A tryptophan on a loop of glutaredoxin sat in the middle of the site addressed by a 69-residue minibinder, with nonpolar side chains beside it and charged ones farther out. All structures and changes in binding described here were computed, and none was measured.

The glutaredoxin target: MSYEELFPKLDAFVESNKVVLFMKGDPEAPKCGFSKKVVEALKNEGVESFAHMNILANDTLREGVKKYSDWPTYPQLYVDGEFVGGCDIVLQMAEDGELHELLLEKGVITA

The starting binder: GPTAKQRAEFYLAAAKIAHIRAAKELPGGPEDEIEALSDRHFKEYYEEIRVMSADETRAYLARQEEKLQ

This is the structural model for those sequences.
């Protein structure tokens, strides 16, 4: 699969799911401490279910998502079709209450 | 102060600058070590920008990026 074929599929994926996590491993079995921490942060906010892709599944996906987001590391969190950030940003936003506010604003969680 | 959308944009900019800085400090280093160093640089930038206006944040991040030239 070329990047030309991949990017439209990534567009569809992030636009059709309120929360998308590109990560190493799966939410029930993360393969990286950074990915694990973001999964935990989402669950702590009350996001018990979200869409994901395990970028270790193939190299085209792993390298392609970096180009798609213009971001060199994993995990990568998307909310409402927009790139939020990786582990450092997500954890800081969780600590400050900003992640909670974003998820409320986008209708992912309810008050 | 900055809007939530502006803050999100500033965090992405800060994290990108932090990653470039970390990669320059550990050229050819293991991905996990570069990422850990980048996280420390991001936290430094975050603590500075969290109390700034939008204009102050733009100026601050431009200076941090310029230092990497």

The binder's first helix lay across that tryptophan, W71, and the target's I89, while its second helix ran from the target's R62 past F34 to D96. Each mutant was made from the best design so far, called the reference, and compared with it. The starting binder was the first reference.

The first mutant carried R7A, in the binder's first helix, where the arginine had rested against the target's E98 and formed a salt bridge with it. Incorporating R7A was predicted to reduce affinity sharply. No reliable placement of the binder emerged, and the change was dropped. Alanine has neither the reach nor the charge of arginine, so loss of the ion pair was the likely cause.

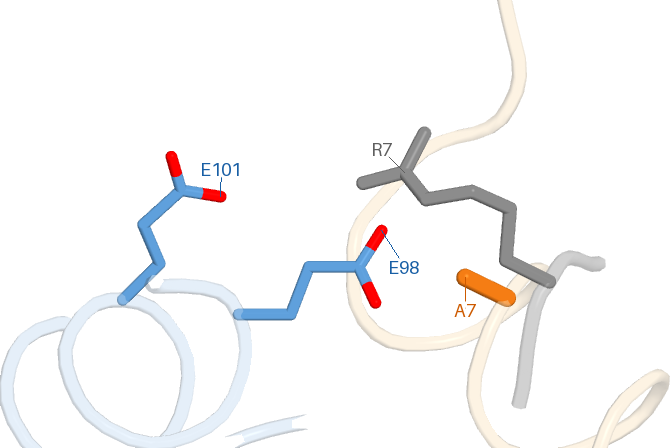
R7A near the target's E98 and E101, with the old side chain in gray, the new one in orange and target residues in blue. In every panel, a dashed line is a polar contact in that particular model; the text follows the consensus of the predictions, so the two can differ.

K16F, farther along the same helix, replaced a lysine that paired with the target's D70 and lay against W71. With K16F, the modelled complex seemed far more loosely bound, and its geometry was uncertain. Lysine can offer a hydrocarbon stem to a tryptophan and a charged tip to an aspartate, whereas phenylalanine could presumably supply only the nonpolar part.

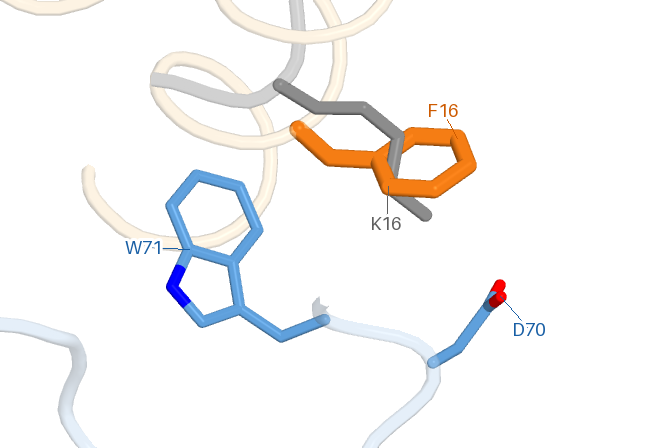
K16F beside the target's D70 and W71.

In the second helix, E31W put a tryptophan where a glutamate had made a salt bridge with the target's R62. In the E31W variant, predicted recognition of the target was much poorer than in the reference. The model settled on no trustworthy arrangement, but a bulky, neutral ring was plausibly a poor substitute for an acid facing a basic patch.

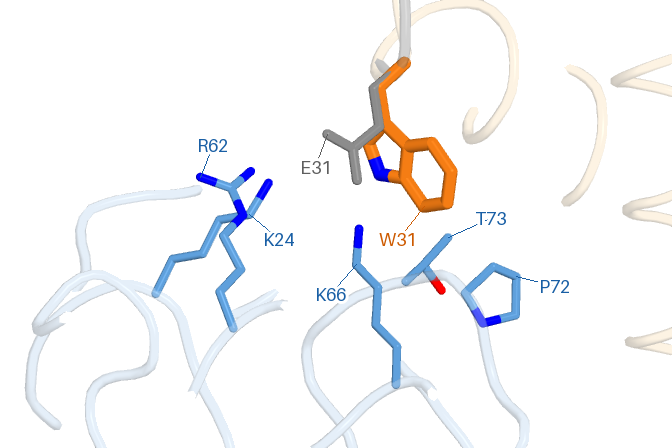
E31W, laid onto the reference's pose, with the target's K24, R62, K66, P72 and T73.

F42S exchanged a second-helix phenylalanine, which pressed against the target's D88 and I89, for serine. Basically, F42S pushed predicted binding steeply downward. The mutant could not be positioned with confidence. A small polar side chain probably left bare the surface that the ring had covered, and the reference kept F42.

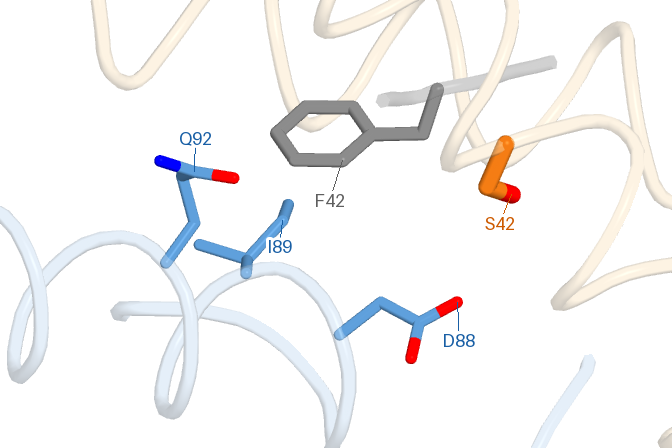
F42S with the target's D88, I89 and Q92.

K16E reversed the charge of the binder lysine that touched the target's D70 and W71. Incorporating K16E was expected to reduce affinity greatly, and it yielded no dependable structure of the complex. Glutamate would probably be repelled by D70. Since neutral phenylalanine had also fared badly, the simplest reading was that the positive charge itself mattered here.

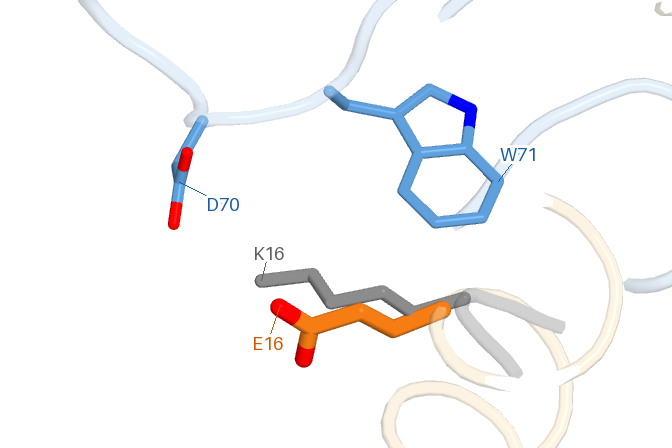
K16E next to the target's D70 and W71.

E35Y altered a second-helix glutamate that lay against the target's F34 and T73. With E35Y, the computed complex seemed more loosely bound. The tyrosine touched the target's P72 and T73, and the whole binder shifted. Its A4 gained contact with the target's E101 and L102, plus a backbone hydrogen bond to E105. Meanwhile the binder's L12, H19 and E31 lost their respective partners W71, P72 and R62. Accommodating the ring apparently cost more than the new contacts repaid.

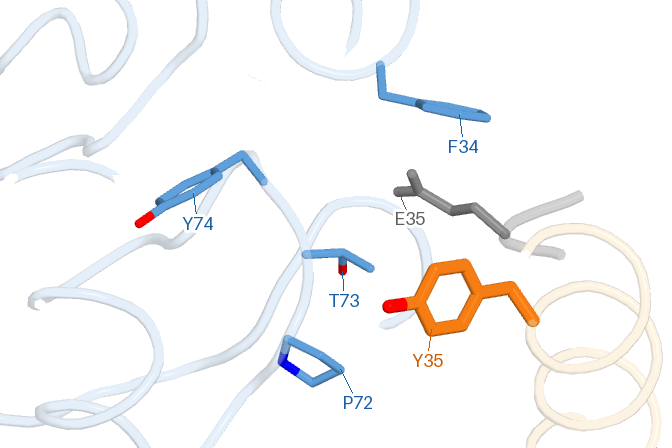
E35Y among the target's F34, P72, T73 and Y74.

H19Y enlarged a first-helix histidine that leaned on the target's P72. In the H19Y variant, predicted recognition of the target was improved over the reference. The tyrosine kept P72 and also reached T73. Aromatic faces sit well against proline rings, and the larger side chain probably covered more of this loop. This mutant became the reference.

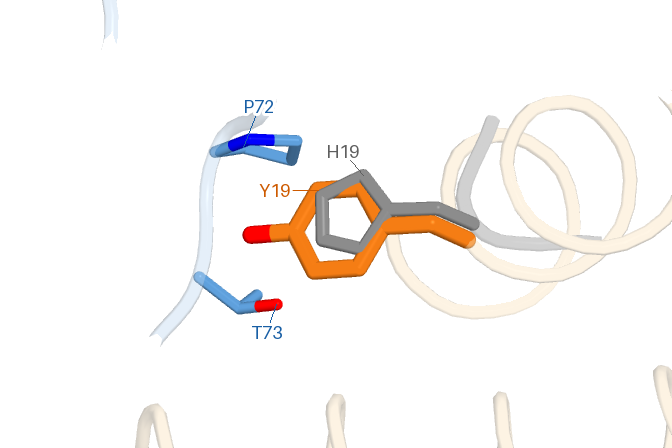
H19Y with the target's P72 and T73.

Y19F then removed the hydroxyl from that tyrosine, which rested on the target's P72 and T73. Basically, Y19F left predicted binding about where it was. Phenylalanine touched the same residues, suggesting that the ring did most of the work in this background. The reference retained Y19.

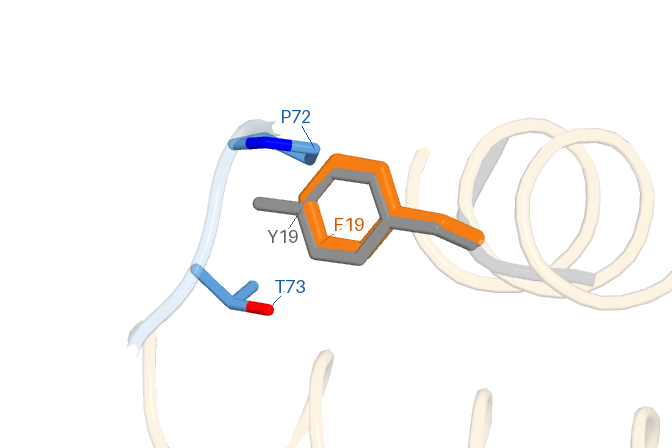
Y19F against the target's P72 and T73.

D39H replaced a second-helix aspartate that touched the target's D88, with their negative charges close together. Incorporating D39H was predicted to reduce affinity. Yet the histidine lay against the target's F34 and D88 and hydrogen-bonded to the latter. These contacts looked favorable and did not explain the result, a reminder that relieving an apparent repulsion need not improve a design. D39 stayed.

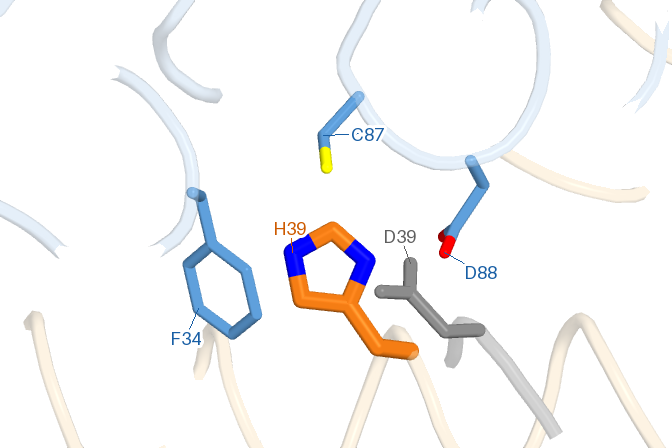
D39H near the target's F34, C87 and D88.

L12I swapped a first-helix leucine, in contact with the target's W71, F83 and I89, for its isomer. With L12I, the modelled complex seemed more tightly bound. Isoleucine kept W71 and F83 but no longer reached I89, so the contacts alone did not account for the gain. Branching closer to the backbone may have fitted the aromatic surface more snugly. The new reference carried both H19Y and L12I.

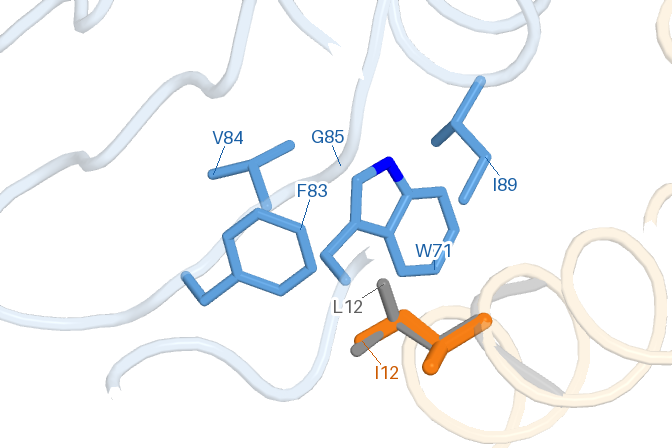
L12I with the target's W71, F83, V84, G85 and I89.

A36W placed a tryptophan in the second helix, where alanine had only grazed the target's F34. In the A36W variant, computed recognition was far poorer than in the reference. Despite its size, the tryptophan also did no more than brush F34. The contacts offered no clear explanation, though the added bulk evidently bought no extra packing.

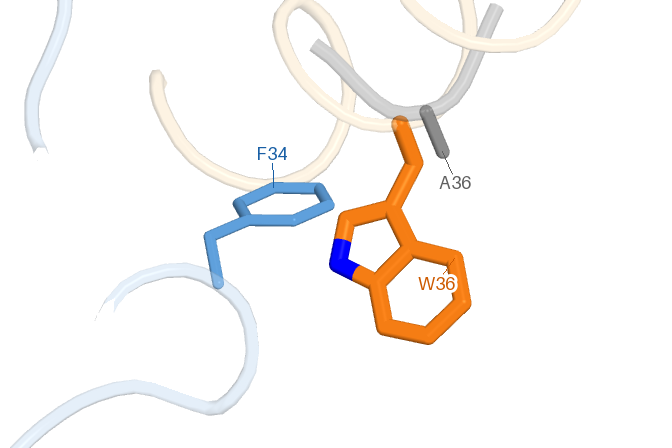
A36W beside the target's F34.

Y11W changed a first-helix tyrosine that lay over the target's I89, M93 and E98 and hydrogen-bonded to E98. Basically, Y11W drove expected binding far downward. Tryptophan kept those neighbors and added the target's Q92, but the hydrogen bond vanished and the binder's I12 lost touch with the target's F83. The wider ring probably disturbed nearby packing while giving up a well-placed hydroxyl.

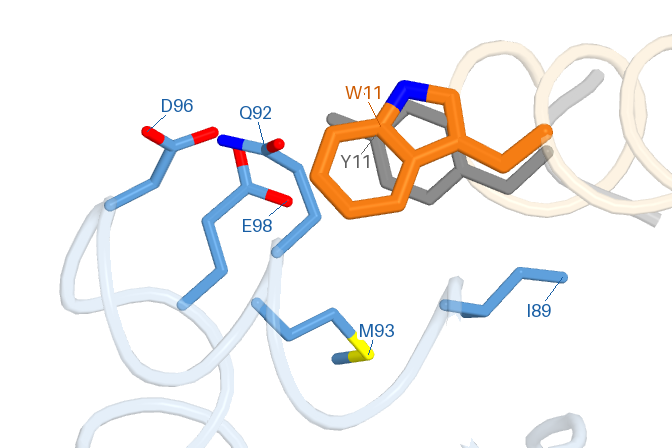
Y11W among the target's I89, Q92, M93, D96 and E98.

Y19I put a branched aliphatic side chain in place of the binder tyrosine covering the target's P72 and T73. Incorporating Y19I was predicted to cut affinity severely, and no credible binding arrangement was found. Histidine, tyrosine and phenylalanine had all been accommodated here, so the loop seemed to call for a flat ring, with hydrophobicity alone being insufficient.

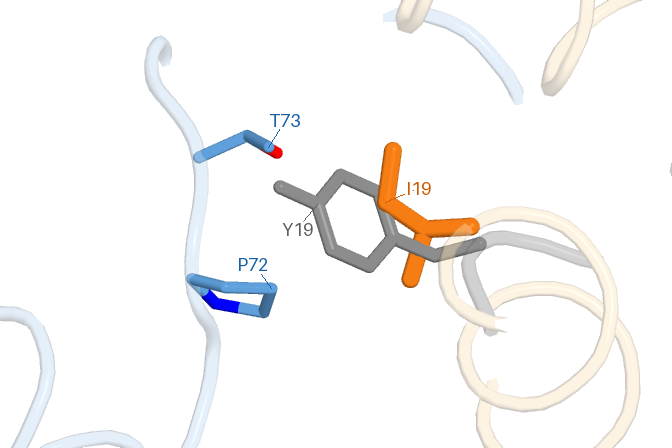
Y19I next to the target's P72 and T73.

E31Q neutralized the binder glutamate that, in the current reference, formed salt bridges with the target's K24 and R62. With E31Q, the predicted complex seemed more loosely bound. Glutamine made neither bridge and only skimmed the target's T73. Because the two side chains are nearly the same size, the missing charge was the likely cause, consistent with E31W.

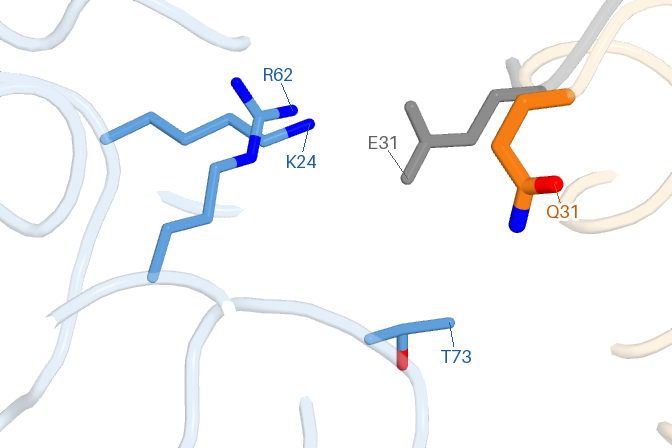
E31Q with the target's K24, R62 and T73.

Y19F was tried again, now in a binder carrying I12, with the tyrosine still lying on the target's P72 and T73. In this Y19F variant, predicted recognition was poorer than in the reference. Phenylalanine again kept the same partners, so the contacts did not show why the two comparisons differed. The hydroxyl's value may have depended on the background, or the difference may have reflected uncertainty in the predictions. Y19 remained.

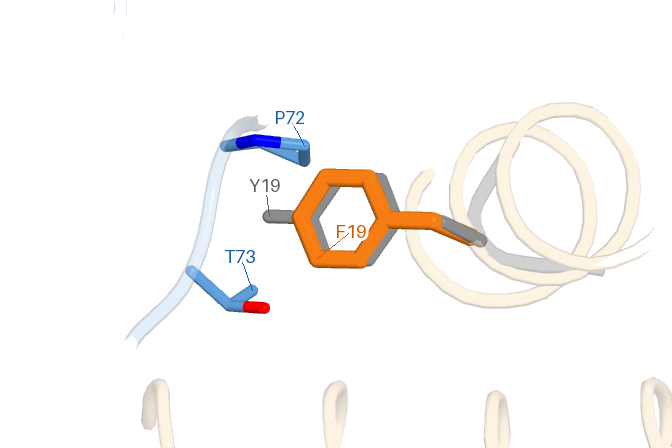
Y19F shown with the target's P72 and T73.

E35Q converted the binder glutamate resting on the target's F34 and T73 to its amide. Basically, E35Q pushed predicted binding strongly upward. Glutamine preserved that packing and added a hydrogen bond to the backbone of the target's Y74. An amide can donate a hydrogen bond, which a carboxylate cannot, and it is less costly to withdraw from water. It probably gained these advantages without the bulk that had accompanied the shift in E35Y. E35Q joined L12I and H19Y in the reference.

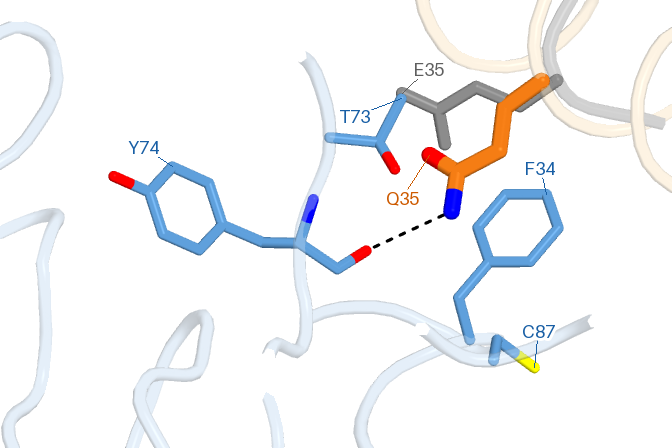
E35Q among the target's F34, T73, Y74 and C87.

E31D shortened the binder glutamate that paired with the target's K24 and R62. Incorporating E31D was predicted to leave affinity essentially unaltered, although the aspartate made no persistent contact with the target. Set beside E31Q and E31W, both made in earlier references, this suggested that a negative charge near the basic patch mattered more than any particular salt bridge. The reference kept E31.

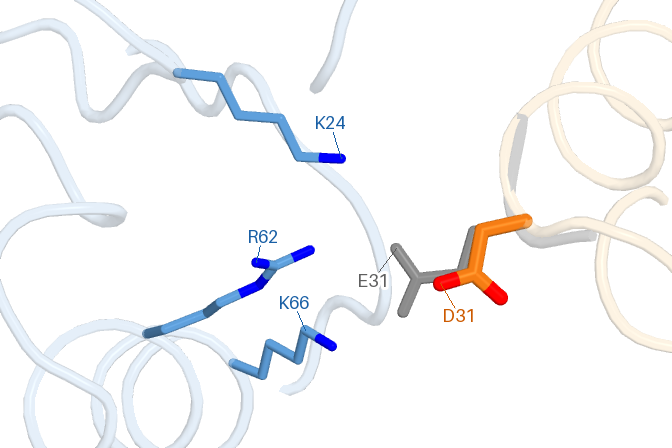
E31D near the target's K24, R62 and K66.

The best design of the series therefore carried L12I, H19Y and E35Q. It was predicted to bind far better than the starting binder, and its interface was modelled with confidence.

Its sequence: GPTAKQRAEFYIAAAKIAYIRAAKELPGGPEDEIQALSDRHFKEYYEEIRVMSADETRAYLARQEEKLQ

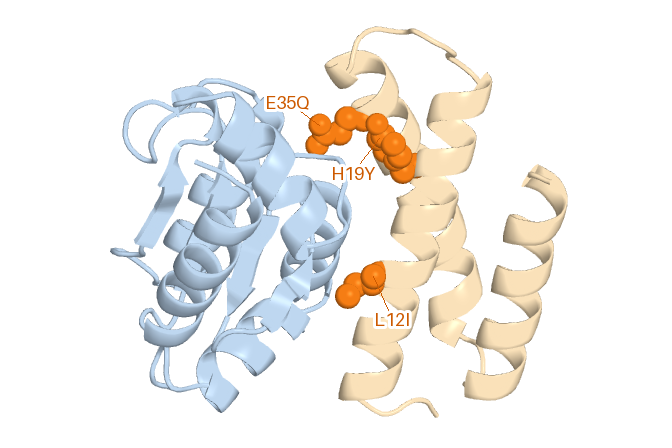
The whole final complex, with the target in pale blue, the binder in pale orange and the side chains changed by L12I, H19Y and E35Q as orange spheres.

Taken together, the predictions favored a binder that covered the target's central nonpolar surface with closely fitting side chains. On the first helix, that meant isoleucine at 12 against W71 and F83, and tyrosine at 11 over I89 and M93 with a hydrogen bond to E98. Position 19 needed an aromatic ring, preferably tyrosine, on the target's P72 and T73. On the second helix, the predictions favored phenylalanine at 42 over the target's D88, I89 and Q92, and glutamine at 35, whose amide reached the backbone of Y74.

Around that center they favored complementary charges: positive at binder positions 7 and 16, facing the target's E98 and D70, and negative at 31, facing K24 and R62, where either acid served. The final model also placed the binder's A15 on W71 and I89, its K43 in a salt bridge with E95, and its Y46 on Q92 with a hydrogen bond to D96, but these positions were never varied.

The predictions disfavored removing or reversing the charges tested at 7, 16 and 31, giving up the rings at 19 and 42, and introducing tryptophan at 11 or 36 or tyrosine at 35. They also preferred aspartate to histidine at 39, despite the like charge on the target beside it.